The target is tRNA uridine(34) hydroxylase, possibly a single domain of it.

Target sequence: MNERITILSAYSFVNIIEPANLIPKLLLVGKKKYIRGTILLANEGFNSSFSGSYENVNIVLKQLIALTGSKDVNVKINYSPVHPFQKLKVRLKREIIAMNVKDLNVDVFKGHYIEPKDWDEFITKQNVILIDTRNEYEIDIGTFKSAINPRTETFKQFPAWVQQNHALLQGKKIAMFCTGGIRCEKSTSLLKSIGYNEVYHLKGGILQYLEDTHNKNNLWQGKCFVFDDRRAVADDLYPAEGYWLHR

Starting nanobody, numbered sequentially along the chain: DVQLVESGGGLVQPGGSLRLSCAYSGSIYRIFIMDWYRQAPGKERELVAGIYFSGSSYADSTNYADSVKGRFTISRDSAKNTVYLQMNSLKPEDTAVYYCNAFATPRSGAGDYWGQGTQVTVSS

Computed backbone of the complex, before any changes:
Amino acid sequence: MNERITILSAYSFVNIIEPANLIPKLLLVGKKKYIRGTILLANEGFNSSFSGSYENVNIVLKQLIALTGSKDVNVKINYSPVHPFQKLKVRLKREIIAMNVKDLNVDVFKGHYIEPKDWDEFITKQNVILIDTRNEYEIDIGTFKSAINPRTETFKQFPAWVQQNHALLQGKKIAMFCTGGIRCEKSTSLLKSIGYNEVYHLKGGILQYLEDTHNKNNLWQGKCFVFDDRRAVADDLYPAEGYWLHR
Amino acid sequence: DVQLVESGGGLVQPGGSLRLSCAYSGSIYRIFIMDWYRQAPGKERELVAGIYFSGSSYADSTNYADSVKGRFTISRDSAKNTVYLQMNSLKPEDTAVYYCNAFATPRSGAGDYWGQGTQVTVSS
Repeated sequence: MNERITILSAYSFVNIIEPANLIPKLLLVGKKKYIRGTILLANEGFNSSFSGSYENVNIVLKQLIALTGSKDVNVKINYSPVHPFQKLKVRLKREIIAMNVKDLNVDVFKGHYIEPKDWDEFITKQNVILIDTRNEYEIDIGTFKSAINPRTETFKQFPAWVQQNHALLQGKKIAMFCTGGIRCEKSTSLLKSIGYNEVYHLKGGILQYLEDTHNKNNLWQGKCFVFDDRRAVADDLYPAEGYWLHR
Repeated sequence: DVQLVESGGGLVQPGGSLRLSCAYSGSIYRIFIMDWYRQAPGKERELVAGIYFSGSSYADSTNYADSVKGRFTISRDSAKNTVYLQMNSLKPEDTAVYYCNAFATPRSGAGDYWGQGTQVTVSS
């Protein structure tokens, strides 16, 4: 008996000319396949997290790829004993992850990926500044040892923090991370675009790191916040005890 | 166009092992998902295992049917354009035709592609 729910997270930066036109089709297929979650659509791409059976989440993912014409999609799956979403939402947004920076081109300016297996050695070097790009309420429940907390309430505040901290960052190797990687696609692009050359980010974010390094001595401390009813996952990527929103 | 060719099937005794291969070829811009399915005579086709070909940000994620978890392992070798299904501790109920499926983007747009299948028979 298969008792677990698949949680699929996927994002893609792809030009979508009229993203609102995709909403009815995605709602139809998602409802028919008993999918719950959130699909964000913008001219710059899609950002989604949704739950269901393995086969049914794949049907929705395939529809997303086909309808958007995506050539490169970042996909991560996770598991939960129950759906961590109450309903399916398909929303039109100005940005699929909002940083509110004009003229940012994530395809042209990208930082360097660091593999999870190499991360702990990299971030402990003397000339490396480690920045958690997530917001303070996420950082409060867990982060990497020695990570700088920008104390943002929203990701839109991150560019101002960078501008205010140029002196701290100058001359350093800058390592950044977020939950699944999408925020770092934009944050590393921002830093590259304004002249920082040594900009790195964690490949696959915290979630990939925990999957690759759980049961090993690592540098993660606490739980990892997730944007659904689970609220947090533990080192084994199962829902963290005591965090479920409906308790 | 995308072509999938399965190989590695055959006759094996219970408790034995086989490794299935699915070689993919053609004008492939991107593979997103590859799955192994199986179909026994008179039964519906069922999922066995799947692998996501994640982008540069992620490692590949895998999934297994409960009936094969711990016995079967899906993997890939992109240098050889091949996905593998390592099947250990085989049982008579594993007897089926095994099909490889890919969701991929050839020149004509994203779609599902199927191989012709390879027979696995587990019998004393």

All structures and binding outcomes here are computed predictions, and none comes from an assay.

Step 1 makes the CDR2 swaps Tyr52Leu/Gly55Ser and ranks better than the start, becoming the incumbent. Tyr52 lay against a largely hydrophobic target patch and hydrogen-bonded to Asn58 there. In a shifted pose, the smaller Leu52 still packs on target Tyr54, Asn58 and Ile77, and its backbone bonds to Tyr54. Gly55 only grazed the target, whereas Ser55 hydrogen-bonds to the backbone of target Val75. Pairing with this strand plausibly helps, though neither swap is isolated.

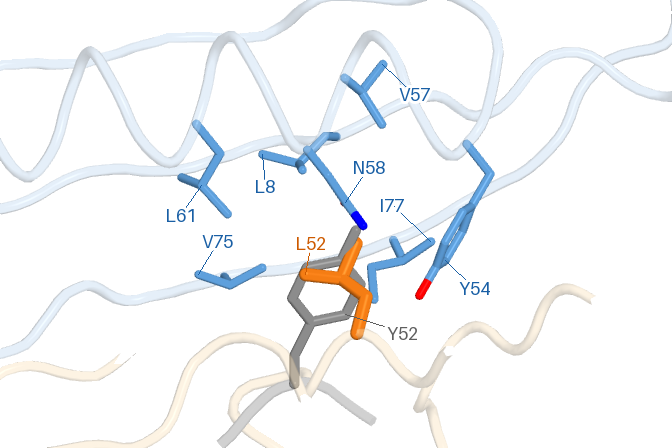
Tyr52Leu near target Tyr54, Asn58 and Ile77, with the old side chain gray, the new one orange and target residues blue. Here and below, any dashes link polar atoms that lie close in one sampled model; the text goes by what most predictions agree on, which may be fewer bonds.

Step 2, Tyr29Ser/Tyr58Gly, ranks worse and is dropped. In CDR1, Tyr29 rested on target Lys71, while Ser29 finds no lasting contact. In CDR2, Gly58 gives up most of the packing that Tyr58 had on target Asp212. Binder Leu52 also loses hold of target Tyr54. Either missing ring could account for the decline.

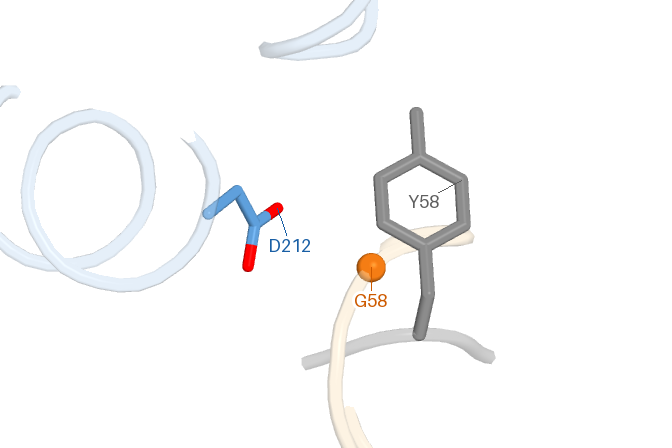
Tyr58Gly beside target Asp212, with the old binder laid onto the new pose.

Step 3 tries Tyr29Phe/Gly50Arg/Ile51Thr/Ser54Thr, a poorer predicted binder than the incumbent. Phe29 keeps the contact with target Lys71, and Thr54 packs on target Ile77. However, CDR2 positions 50 and 51 lose their backbone hydrogen bonds to target Tyr54. Arg50 packs on that tyrosine but brings a positive charge close to target Lys62, so repulsion may add to the cost.

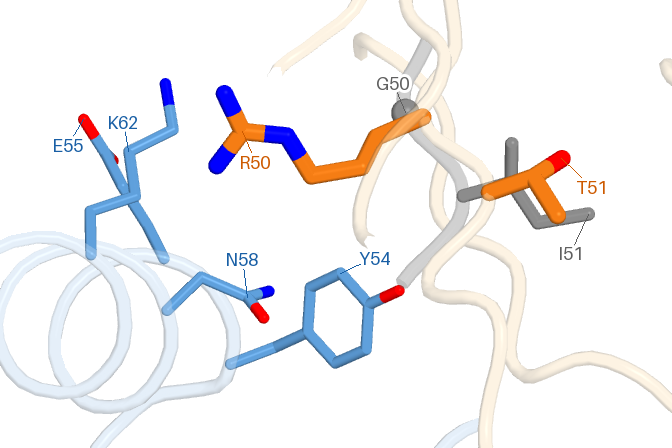
Gly50Arg/Ile51Thr near target Tyr54, Asn58 and Lys62.

Step 4, Tyr29Ser/Ala104Leu, is less likely to bind, by the model. Ser29 again gives up target Lys71, and CDR3 position 104 makes no steady contact as either alanine or leucine. The pose moves, and binder Ser55 loses its bonds to target Val75. Tyr29Ser recurs in weaker variants, which suggests that a ring lying along the lysine's aliphatic stem is useful, although Leu104 could also disturb its own loop.

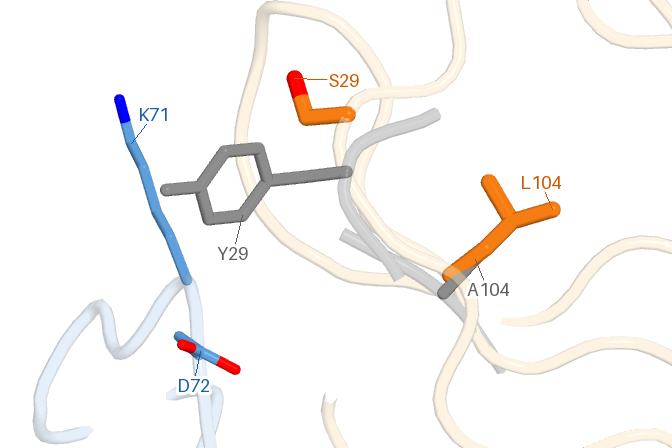
Tyr29Ser/Ala104Leu, with target Lys71 and Asp72.

With Tyr58Gly/Phe103Tyr/Pro106Thr/Arg107Ser, step 5 ranks better and takes over as incumbent. In CDR3, Tyr103 keeps the phenylalanine's packing on the target helix at Lys62 and Ile65, and adds a hydrogen bond to the Lys62 backbone. Binder Ser54 gains a bond to the backbone of target Val75. Positions 106 and 107 have no steady contact before or after, and Gly58 leaves target Asp212, so the ring at 58 is dispensable in this combination. The new hydroxyl is a plausible contributor, but it shares the result with the other swaps.

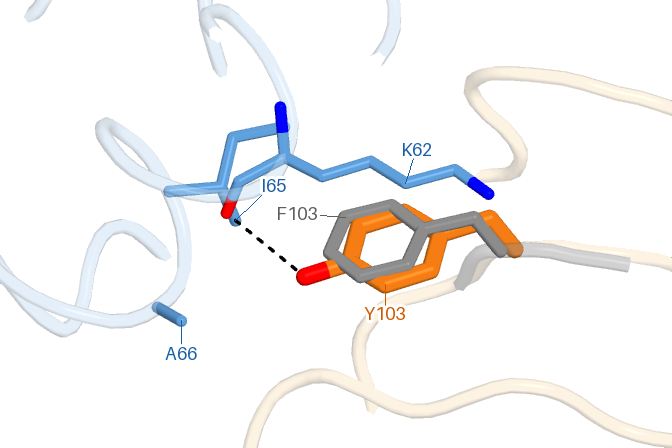
Phe103Tyr beside target Lys62, Ile65 and Ala66.

Step 6, Arg30Lys/Leu52Arg/Ser54Arg/Asp112Asn, ranks far worse, and the model cannot place it reliably on the target. In the incumbent, CDR1 Arg30 forms a salt bridge with target Asp72, and CDR3 Asp112 forms one with target Lys62. The swaps alter the former and remove the charge needed for the latter. They also put long, charged side chains where Leu52 and Ser54 meet the target strand at Val75 and Ile77, probably a poor fit for those nonpolar residues.

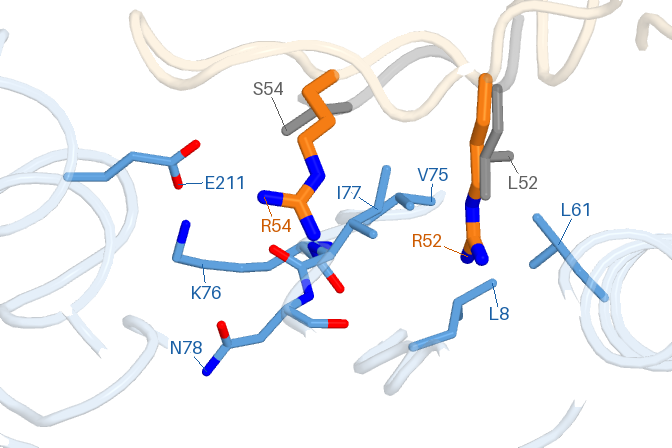
Leu52Arg/Ser54Arg near target Val75, Lys76 and Ile77, with the variant laid onto the earlier pose.

Step 7 brings Tyr29Lys/Ile51Pro/Ser56Trp/Ala59Pro, a much poorer predicted binder. Lys29 loses target Lys71. Pro51 packs on target Tyr54 but no longer hydrogen-bonds to it, and Pro59 loses the alanine's faint contacts. Trp56 trades the serine's contact with target Gln208 for Glu211, His214, Asp236 and Leu237 as the pose shifts. That new surface apparently cannot offset the losses, and the prolines may constrain CDR2 unfavorably.

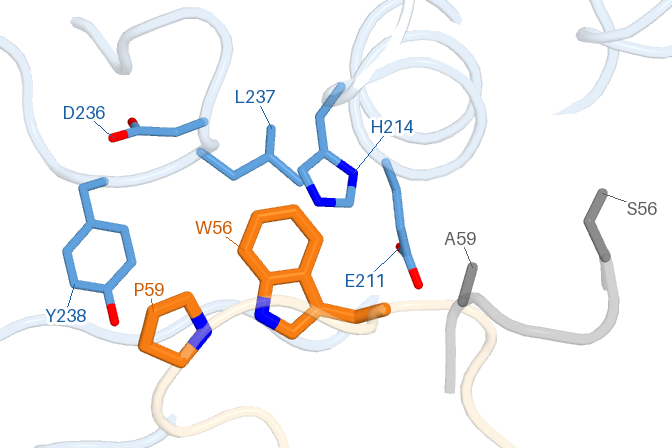
Ser56Trp/Ala59Pro near target Glu211, His214 and Leu237, with the old binder laid onto the new pose.

Step 8, Arg30Trp/Ile33Tyr/Ser54Trp/Ala59His, ranks far worse and yields no dependable pose. Trp30 cannot make the salt bridge to target Asp72. The other rings replace Ile33 against target Asn58 and Lys62, Ser54 at the target Val75 backbone, and the lightly engaged Ala59. Crowding is a reasonable guess, but no single swap can be blamed.

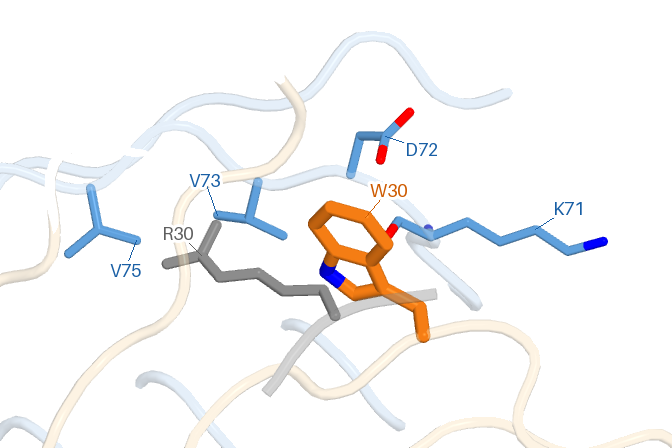
Arg30Trp near target Lys71, Asp72 and Val73.

In step 9, Arg30Gln/Phe32Tyr ranks about level with the incumbent, which stays. Gln30 forfeits the salt bridge to target Asp72 but keeps the hydrogen bond to the target Val73 backbone. Its CDR1 neighbor Tyr32 still packs on target Ile65 and Val73. The charge at 30 therefore seems optional, at least when a hydrogen-bond donor and the nearby ring remain.

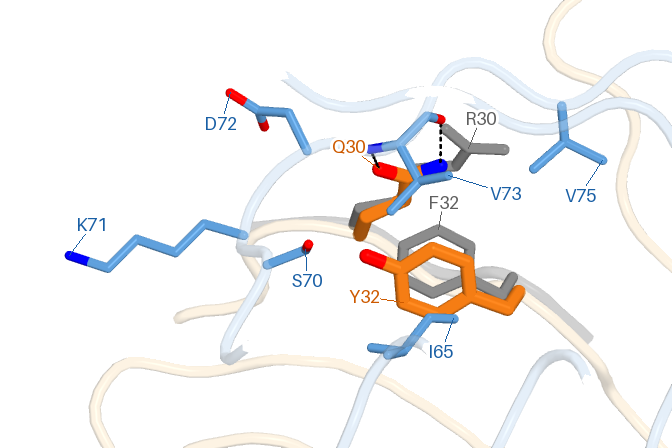
Arg30Gln/Phe32Tyr near target Ile65, Asp72 and Val73.

Step 10, Leu52Arg/Tyr103Phe, is far less likely to bind, by the model. Arg52 bonds to target Asn58 and packs on Val75 and Ile77, but loses the leucine's contacts with target Tyr54. Binder Gly50 lets go of that tyrosine too. Phe103 keeps its packing without the bond to target Lys62. Since an earlier incumbent carried Phe103, a charge pressed against hydrophobic residues is the likelier main cost.

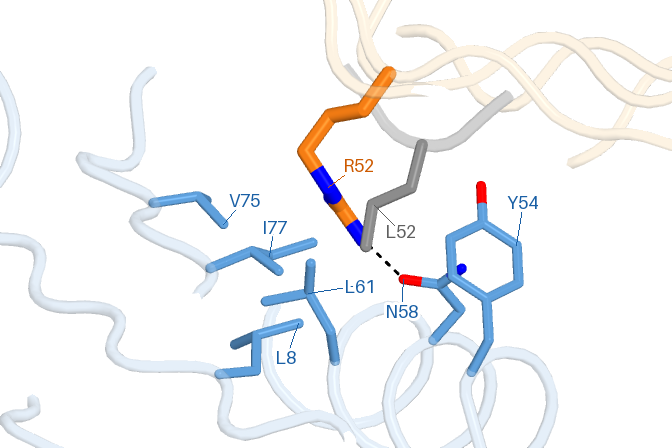
Leu52Arg among target Tyr54, Asn58, Val75 and Ile77.

Step 11, Ile31Val/Ser56Gly, is a better predicted binder and becomes the incumbent. CDR1 position 31 has no steady target contact in either form. Gly56 gives up the serine's packing on target Gln208 and merely brushes Lys203. The gains come nearby: binder Ser55 packs on target Val75, Ser57 bonds to target Asp212, and the Gly58 backbone bonds to target Gln208. Glycine may let CDR2 settle closer, though an indirect effect of Val31 is possible.

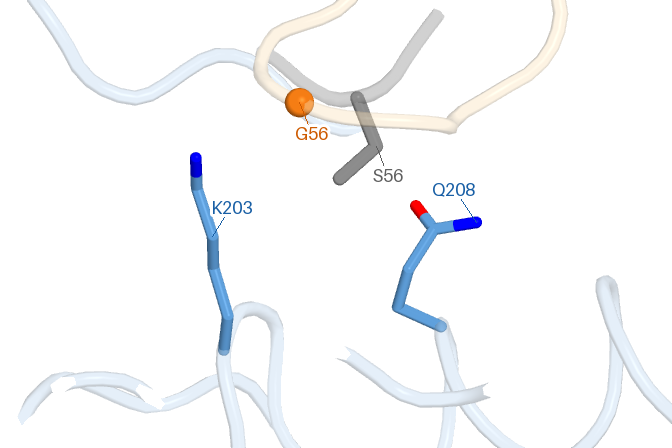
Ser56Gly near target Lys203 and Gln208.

Step 12, Phe32Leu/Thr105Ser, ranks far worse. Phe32 spanned target Ile65, Asp72 and Val73, while Leu32 hardly reaches Ile65. In CDR3, Ser105 keeps the hydrogen bond to the target Lys71 backbone but loses the threonine's packing. Bonds from binder Gly50 and Ser54 also disappear. Given that tyrosine was tolerated at 32, this site probably needs an aromatic ring, although the lost methyl at 105 may contribute.

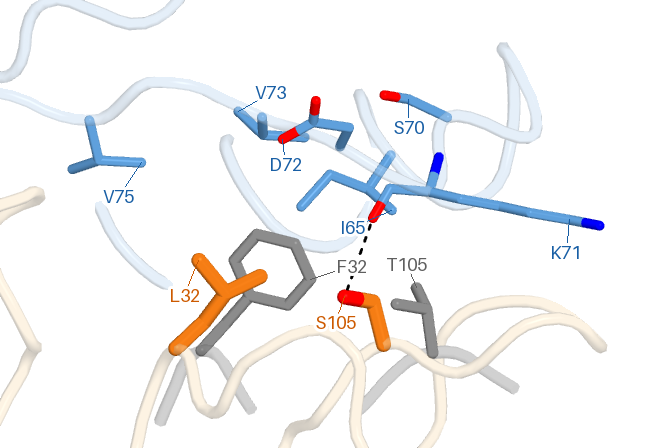
Phe32Leu/Thr105Ser near target Ile65, Lys71 and Val73.

Step 13, Asp35Trp/Gly50His, is a much poorer predicted binder, with no trustworthy pose. Both positions face target Tyr54: Asp35 in CDR1 only skimmed it, and Gly50 bonded to it through the backbone. Adding rings here probably leaves the tyrosine too little room, consistent with the decline when position 50 carried arginine.

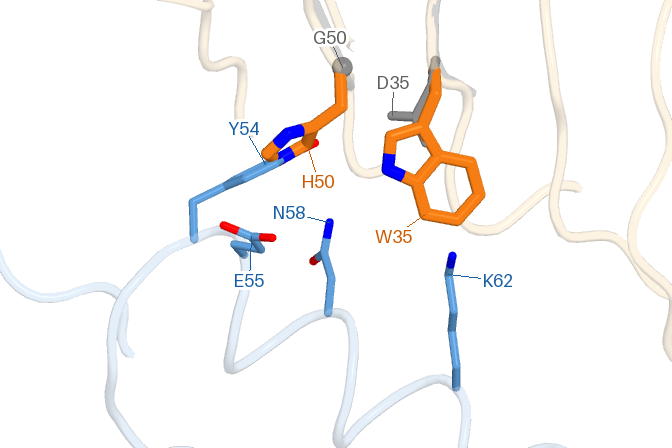
Asp35Trp/Gly50His near target Tyr54 and Asn58, with the variant laid onto the earlier pose.

Step 14, Ser55Gly/Tyr103Phe, ranks worse. Ser55 bonded to the target backbone at Val73 and Val75 and packed on Asn74 and Val75, whereas Gly55 only grazes target Lys203. Phe103 again lacks the bond to target Lys62. The pose shifts, and binder Gly50 and Leu52 lose their bonds to target Tyr54. The hydroxyls appear valuable together, but their separate shares are unresolved.

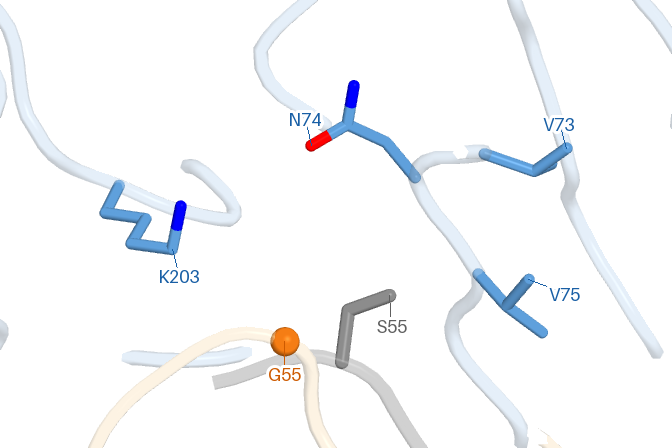
Ser55Gly near target Val73, Asn74, Val75 and Lys203.

The best design overall is the step 11 incumbent, which ranks far better than the start and has a confidently predicted interface. It carries Ile31Val/Tyr52Leu/Gly55Ser/Ser56Gly/Tyr58Gly/Phe103Tyr/Pro106Thr/Arg107Ser.

Final sequence: DVQLVESGGGLVQPGGSLRLSCAYSGSIYRVFIMDWYRQAPGKERELVAGILFSSGSGADSTNYADSVKGRFTISRDSAKNTVYLQMNSLKPEDTAVYYCNAYATTSSGAGDYWGQGTQVTVSS

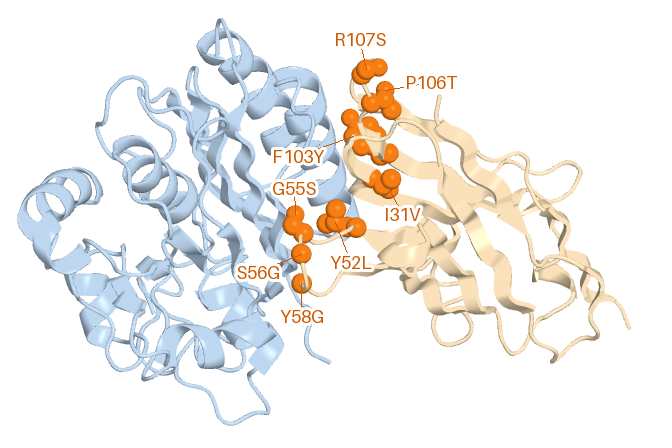
The whole final complex, with the target pale blue, the binder pale orange and side chains that differ from the start as orange spheres.

For this target, the predictions favor a CDR2 that lies close and uses its backbone. Binder Gly50, Ile51 and Leu52 hold target Tyr54, with the leucine also covering Ile77. Serines at 54 and 55 bond to the target backbone around Val75, and small residues at 56 to 59 appear to let the loop meet target Gln208, Glu211 and Asp212.

In the other loops, the predictions favor aromatic rings at 29 against target Lys71 and at 32 against target Ile65 and Val73. They also favor tyrosine at 103 on target Lys62 and Ile65, and threonine at 105 beside target Lys71. Position 30 seems content with a hydrogen-bond donor, charged or neutral. The swaps to avoid, each seen only in combination, are those that add bulk at 35, 50, 54 or 56, put arginine at 52, put proline in CDR2, or remove the rings at 29 and 32.